# Nanobody mutations against a Flavobacterium HTH araC/xylS-type domain

The target is an HTH araC/xylS-type domain-containing protein from Flavobacterium.

Target sequence: MRKLQNYSAKMIDRLLLFTKYKNKIIQTSIKNTLQTLNSFDEQKKQEYLLTLDQVVVAEKIFLNRNLVIRDLSKKTSIPVHQLSILINTQYNLRFQDYINIKRVSYFIDNVDNLNWKKLTIEGMAWHSGFKSRTTCFRAFLKHTGKSPSDYFKFIKDRSQE

Starting nanobody, numbered sequentially along the chain: QVQLVESGGGSVQAGGSLRLSCAASGSTVSRYTIGWFRQAPGKEREGVAALVPILGLAYYADSVKGRFTVSLDNAKNTVYLQMNSLKPEDTALYYCAATERVILGGIEPEDFDYWGQGTQVTVSA

Predicted structure:
Amino acid sequence: MRKLQNYSAKMIDRLLLFTKYKNKIIQTSIKNTLQTLNSFDEQKKQEYLLTLDQVVVAEKIFLNRNLVIRDLSKKTSIPVHQLSILINTQYNLRFQDYINIKRVSYFIDNVDNLNWKKLTIEGMAWHSGFKSRTTCFRAFLKHTGKSPSDYFKFIKDRSQE
Amino acid sequence: QVQLVESGGGSVQAGGSLRLSCAASGSTVSRYTIGWFRQAPGKEREGVAALVPILGLAYYADSVKGRFTVSLDNAKNTVYLQMNSLKPEDTALYYCAATERVILGGIEPEDFDYWGQGTQVTVSA
């Protein structure tokens, strides 16, 4: 079993060495196989990204205040390790920051919603999936550079120029 | 640090189309808000379009809405600006820019930290 994990690079090297004395057709076939494998990996990544977007964006799983990466793994059928790698390589984020950006965006999209008319900032944070006002403020500062109040003042000032 | 290189500029007659590319290196482009800006001679740099890949949102200046489309190719780490129905007033030096912040509702140059060198678009009557 352990011998198999060393075979990919060394086996390809031996095939290339062996074909050095044969012809260009064999080397071209090995090159084409490697290109096919790279395309498959990228296609799988794109399929995972679509699944991730469906669950996170369309189903709004980020509204679950107690969401952990294992819940996302169950919903997407993507292993936790691969989800972590996917989010990190695609967005250079850890799981919690990835989710909190969605929560911030949801807050912003709904601040003028009639259903939120009577909510405090804490109430709006709660309805956006944050456990607390403090967590919401940290996420706003981290991802927009402003507190919720400062962010909405900033946007209002720009739209009136 | 992300590096941005624009390409795809050129000369075209009014009514024509061009596709600009913003190739990113040094970092994954989808982690940024990406903006397209343009600067005509004697004018200030103005926002044209922005893409927020992590949110799947795109914004456009009123002057280009319906004619320009921004998109992302994750595999090539490249953002595109498809420009259709080009007009002489679209003549400008076009830049792509990036910021790590989530920017919603505005396309302002001061919000962006990383800039490409620009690619020229010239639209003749």

All structures and binding outcomes here are computed predictions, with no affinity measurements behind them.

## Design 1: S30E + I54T + E110D

In the starting nanobody, the first incumbent, Ser30 of CDR1 hydrogen-bonds to target Gln90. Ile54 of CDR2 rests against target Tyr91, Tyr98 and Ile101, and Glu110 of CDR3 grazes target Arg158.

The triple mutant is a poorer predicted binder and is discarded. It cannot be placed reliably on the target. Losing nonpolar surface at position 54 or crowding position 30 could be responsible.

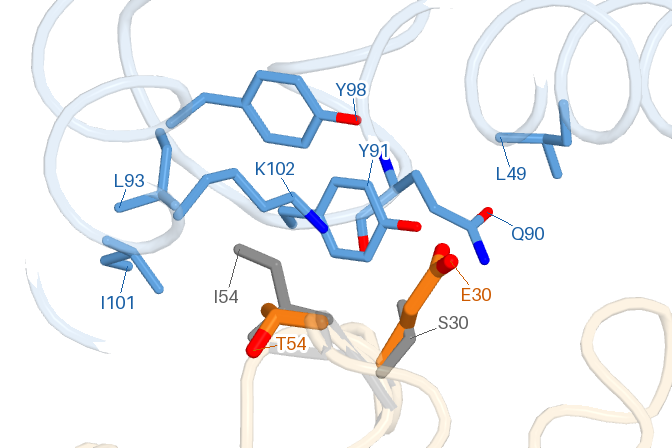
I54T and S30E overlaid on the incumbent's pose near target Gln90, Tyr91 and Tyr98, with old side chains gray, new ones orange and target residues blue. Each close-up shows one of several predicted models, with close polar atoms joined by dashes; the text counts only contacts that most of the models share.

## Design 2: G56H + E100K

Neither Gly56 in CDR2 nor Glu100 in CDR3 makes lasting contact with the target. With both replaced, predicted affinity rises, and this design becomes the incumbent.

His56 lies against target Asp53 and hydrogen-bonds to it, a natural pairing of imidazole and carboxylate. Lys100 finds no steady partner. The histidine offers the more visible explanation, although the charge reversal may also contribute.

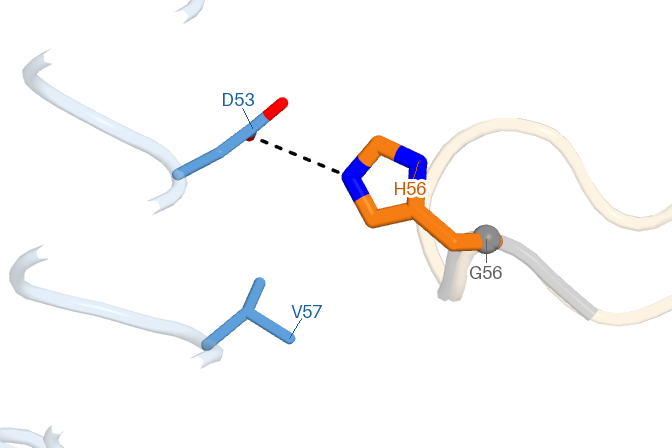
G56H beside target Asp53 and Val57.

## Design 3: V52N + V102I

Val52 in CDR2 has no regular target partner, while Val102 in CDR3 shares a main-chain hydrogen bond with target His143. Predicted binding is much weaker for the pair, and both valines stay.

No dependable complex emerges. Asparagine might unsettle CDR2, or isoleucine might fit poorly near target His143; the two effects cannot be separated.

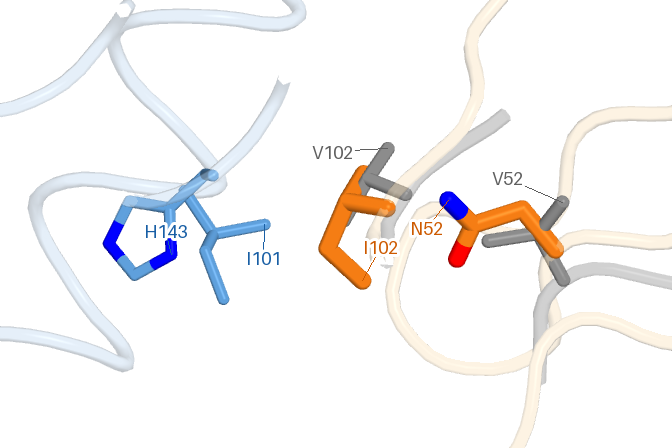
V102I and V52N, with target Ile101 and His143.

## Design 4: I54V + L55F + E108N

Binder Ile54 touches target Tyr91, Tyr98 and Ile101, and its neighbor Leu55 meets the target helix at Ile101, Lys102 and Ser105. In CDR3, Glu108 leans on target Arg158.

The combination is computed to be highly unfavorable and is dropped. Its binding geometry is uncertain, but shrinking one CDR2 side chain while enlarging the next may spoil their fit to the helix.

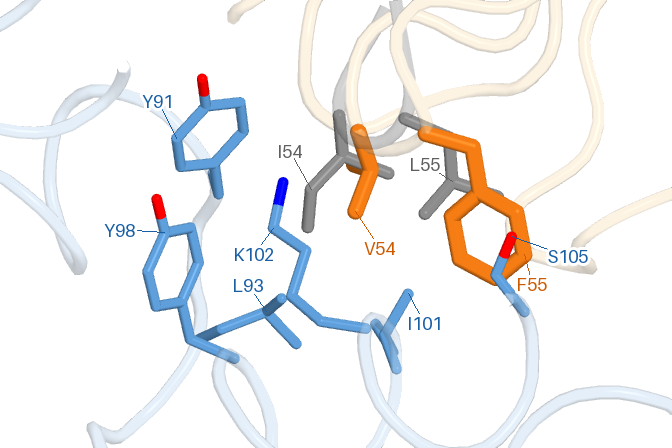
I54V and L55F superimposed on the incumbent's pose, near target Tyr91, Tyr98, Ile101 and Ser105.

## Design 5: S30W

Binder Ser30 hydrogen-bonds to both the backbone and side chain of target Gln90 and touches the adjacent Tyr91. Tryptophan here is predicted to weaken binding sharply, so serine remains.

The mutant has no well-defined bound position. An indole probably needs more room than this helix end offers, and it cannot reproduce the hydrogen-bond geometry of a small hydroxyl.

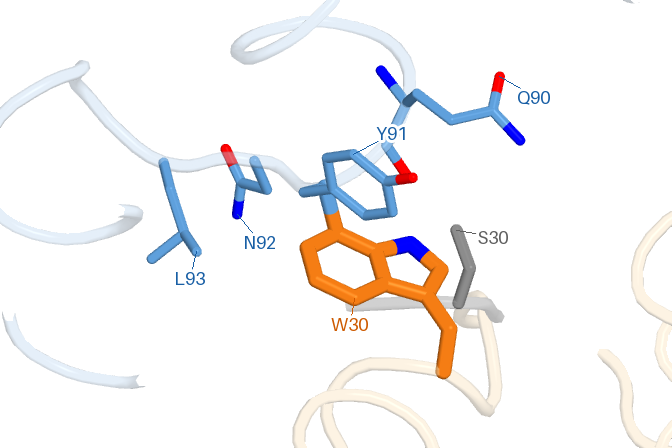
S30W beside target Gln90, Tyr91, Asn92 and Leu93.

## Design 6: V102L

Binder Val102 engages the target only through its main-chain hydrogen bond to His143. The leucine variant is a far better predicted binder and takes over as the incumbent.

Leu102 keeps that bond and adds packing against target Ile101 and His143. Leucine is longer than valine and branches farther from the backbone, which probably lets it cover surface that valine misses. Isoleucine retains valine's early branch, although its pairing with V52N in design 3 prevents a clean comparison.

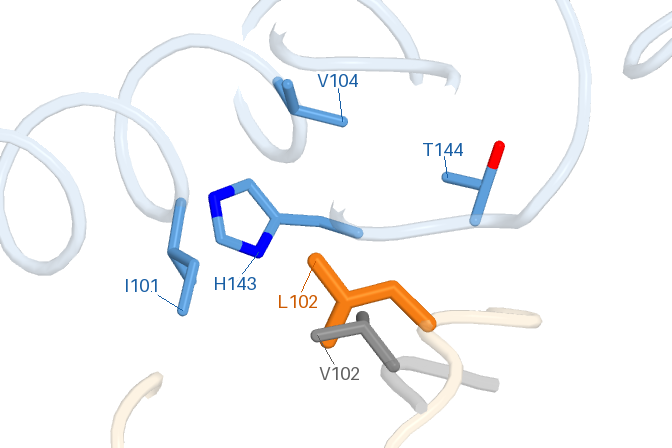
V102L among target Ile101, Val104, His143 and Thr144.

## Design 7: I54F + L104S + D111F

Binder Ile54 sits against target Tyr91, Tyr98 and Ile101. In CDR3, Leu104 touches target Ile108 and bonds through its backbone to target Tyr151, while Asp111 forms a salt bridge with target Arg158.

Predicted affinity falls steeply, leaving the incumbent in place. There is no trustworthy complex to inspect, but the mutations remove a nonpolar side chain and a charge partner while adding bulk to CDR2. Any of these could be costly.

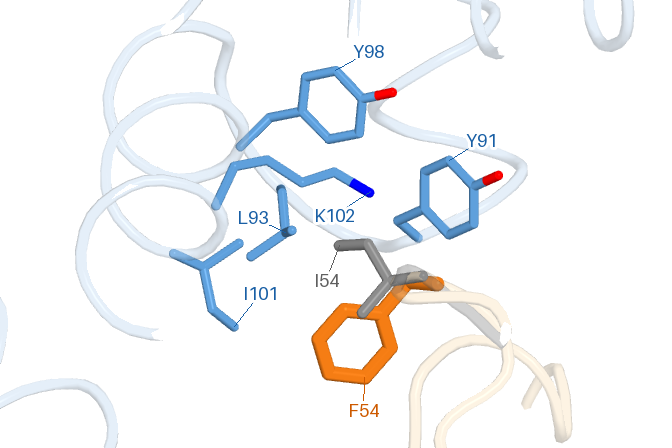
I54F with target Tyr91, Leu93, Tyr98, Ile101 and Lys102.

## Design 8: G105D

Gly105 in CDR3 makes no persistent target contact. With aspartate there, predicted binding is about the same, and glycine is retained.

Asp105 touches target Ile155 and forms a salt bridge with target Arg158. Elsewhere, binder Arg31 gains contact with target Asn92, but binder Leu104 loses its backbone bond to target Tyr151. That loss, together with the cost of stripping water from a carboxylate, may cancel the gains.

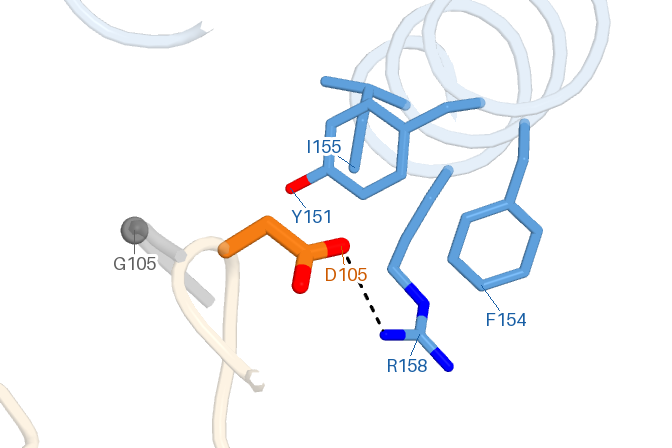
G105D near target Tyr151, Phe154, Ile155 and Arg158.

## Design 9: I103F + L104I + E108K

All three sites lie in CDR3. Ile103 contacts target Phe154, Leu104 engages target Ile108 and Tyr151, and Glu108 rests on target Arg158. The set is predicted to strengthen binding and is carried forward.

Phe103 settles among target Val104, Ser105, Ile108, His143, Thr144 and Tyr151. The backbone of Ile104 bonds to target Arg158, and Lys108 forms a salt bridge with target Glu161 despite lying near the like-charged Arg158. The binder loses its Leu102 backbone bond and a Glu110 salt bridge, while its Arg31 gains a bond to target Thr89. The phenyl ring's broad contact across several helices is a plausible source of the gain, but its share is not isolated.

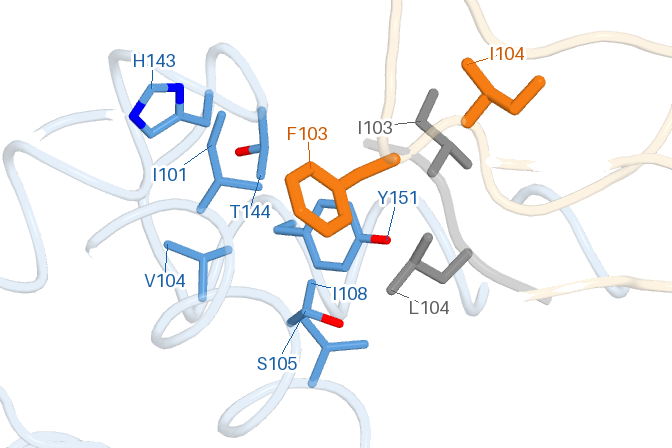
I103F and L104I with target Val104, Ile108, His143, Thr144 and Tyr151.

## Design 10: H56E + F103A + G105V

Binder His56 bonds to target Asp53 and touches target Val57. In CDR3, Phe103 occupies the pocket between helices, and Gly105 brushes target Ile155 and Arg158.

This design is a much poorer predicted binder and is set aside. With no reliable placement, the reasons are conjecture: alanine would leave the pocket largely empty, and glutamate would bring negative charge toward target Asp53.

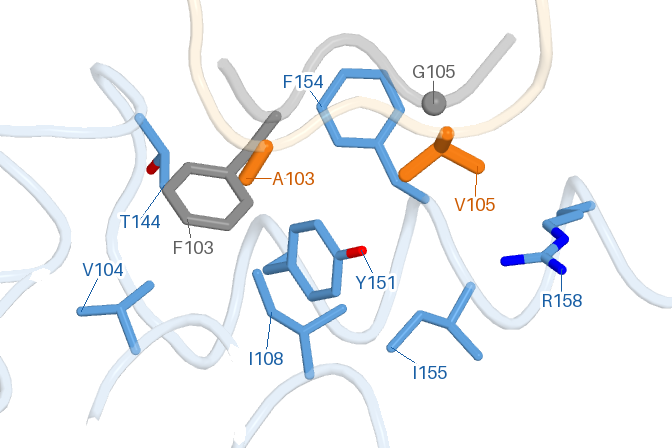
F103A and G105V near target Val104, Ile108, Tyr151, Ile155 and Arg158.

## Design 11: I54W

Besides touching target Tyr91, Tyr98 and Ile101, binder Ile54 hydrogen-bonds through its backbone to target Lys102. Tryptophan is computed to be strongly unfavorable, and the incumbent stands.

No convincing bound arrangement results. The site seems to select for shape as well as nonpolar character, and a large, rigid indole may force CDR2 away.

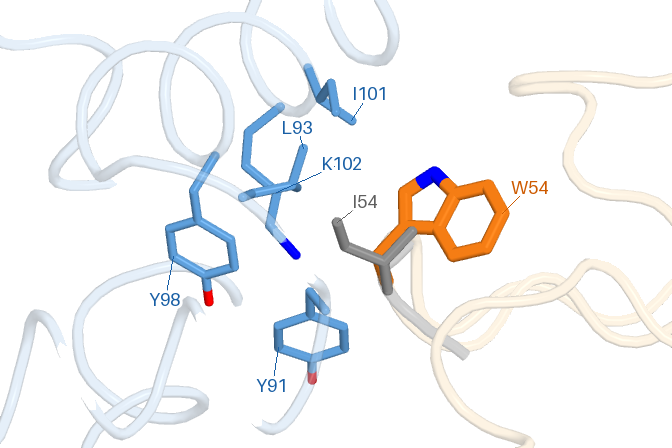
I54W laid onto the incumbent's pose beside target Tyr91, Tyr98, Ile101 and Lys102.

## Design 12: L55D + G105N + D111S

Binder Leu55 lies against target Ser105, Gly105 skims target Ile155 and Arg158, and Asp111 pairs with that arginine. Predicted binding is far weaker, so none of the mutations is kept.

The complex is too uncertain to show new contacts. Partly burying a charge at position 55 and removing the Asp111 salt bridge are both plausible penalties.

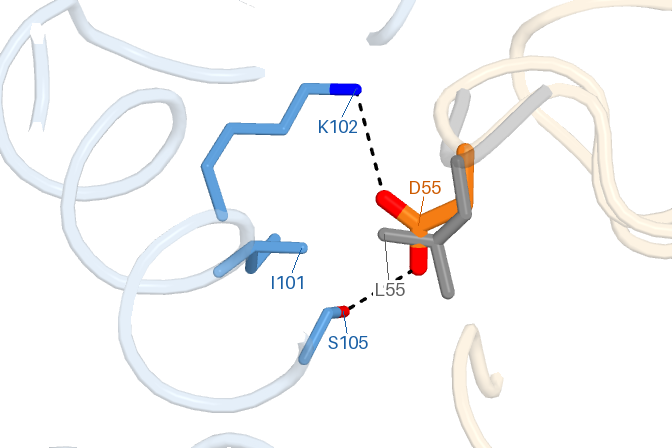
L55D next to target Ile101, Lys102 and Ser105.

## Design 13: K108R

Binder Lys108 runs alongside target Arg158 and forms a salt bridge with target Glu161. Predicted affinity is essentially unchanged by arginine, and lysine stays.

Arg108 preserves these contacts and adds a hydrogen bond to the backbone of target Arg158. The same attraction and repulsion persist, and the extra bond may merely replace one to water.

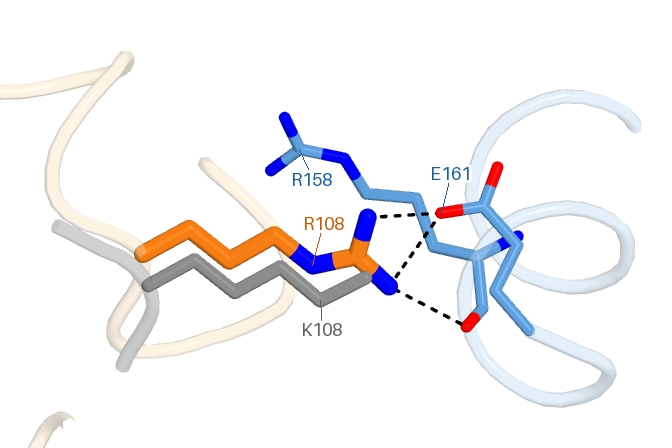
K108R with target Arg158 and Glu161.

## Design 14: I54H + F103W

Binder Ile54 covers the patch around target Tyr91 and Tyr98, while Phe103 fills the pocket bordered by target Ile108 and Tyr151. Together the mutations are predicted to weaken binding greatly and are rejected.

The design adopts no clear binding mode. Histidine may be too polar for the first site, or tryptophan too large for the second.

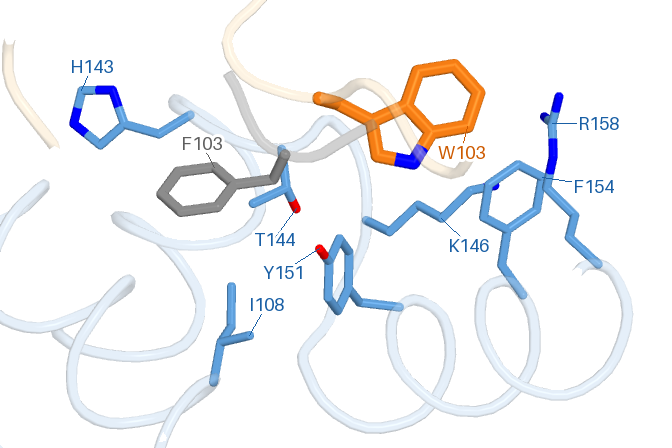
F103W among target Ile108, His143, Thr144, Tyr151 and Phe154.

## Design 15: R31Y

Arg31 in CDR1 hydrogen-bonds to the backbone of target Thr89 and contacts target Tyr91 and Asn92. Predicted binding is stronger with tyrosine, giving a new incumbent.

Tyr31 retains the hydrogen bond and spreads along target Thr89, Gln90, Tyr91 and Asn92, while binder Ser30 gives up its packing there. A flat ring probably covers this helix-to-loop junction at less cost in flexibility than a long arginine chain.

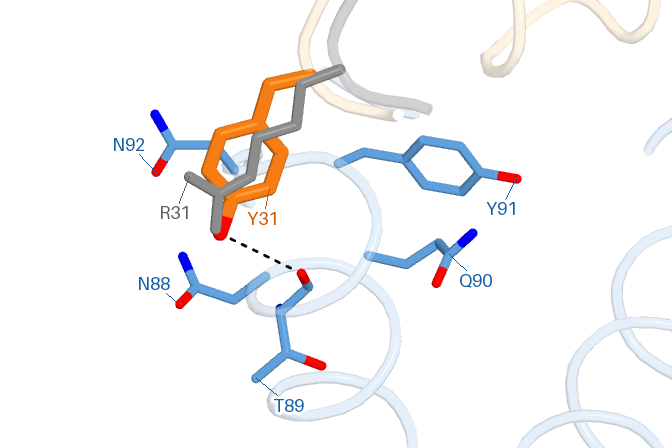
R31Y along target Asn88, Thr89, Gln90, Tyr91 and Asn92.

## Design 16: F103T

Binder Phe103 now contacts target Ile101, Val104, Ser105, Ile108, His143, Thr144 and Tyr151, with a backbone hydrogen bond to that tyrosine. With threonine, predicted affinity falls dramatically, and phenylalanine is retained.

The mutant cannot be positioned with confidence. Short, polar threonine presumably fails to span the pocket, and this single mutation supports a central role for the ring.

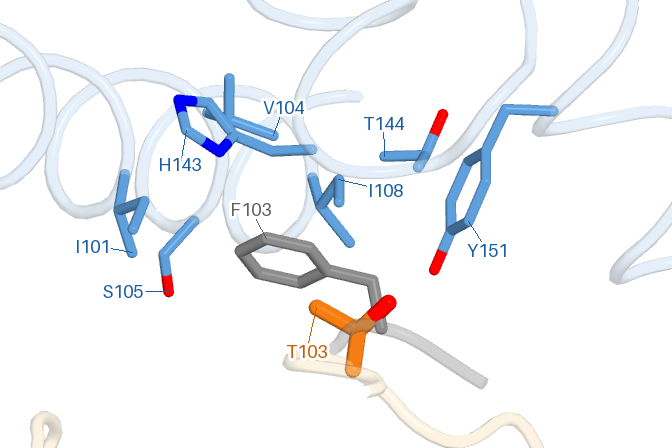
F103T overlaid on the incumbent's pose among target Val104, Ile108, His143 and Tyr151.

## The resulting nanobody

Design 15 is the best overall, carrying R31Y + G56H + E100K + V102L + I103F + L104I + E108K. It is a far better predicted binder than the starting nanobody, and its interface is modelled with confidence.

Final sequence: QVQLVESGGGSVQAGGSLRLSCAASGSTVSYYTIGWFRQAPGKEREGVAALVPILHLAYYADSVKGRFTVSLDNAKNTVYLQMNSLKPEDTALYYCAATKRLFIGGIKPEDFDYWGQGTQVTVSA

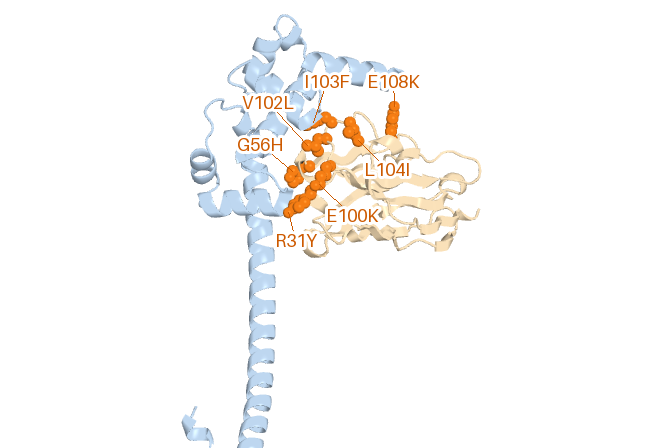
The final complex, with the target pale blue, the binder pale orange and side chains that differ from the start as orange spheres.

## What this target wants from a binder

The predictions favor closely fitted nonpolar side chains at three binder positions: phenylalanine at 103 between the target's helices, leucine at 102 against target Ile101, and isoleucine at 54 against target Tyr91, Leu93 and Tyr98. Along target residues 89 to 92, they favor a small hydrogen-bonding serine at binder position 30 and a tyrosine at 31.

Polar contacts complete the modelled interface: binder His56 with target Asp53, framework Asn74 with target Gln90, and binder Asp111 with target Arg158. Lysine and arginine serve about equally at binder position 108, opposite target Glu161. The individual worth of these pairings is not established.

The clearest things to avoid are tryptophan at binder position 30 or 54 and a small polar residue at 103. Every other replacement tried for Ile54, Leu55 or Asp111 also accompanies weaker predicted binding, though always alongside other mutations. An added salt bridge or hydrogen bond does not guarantee a predicted gain; the single mutations that bring one both extend packing while preserving an existing hydrogen bond.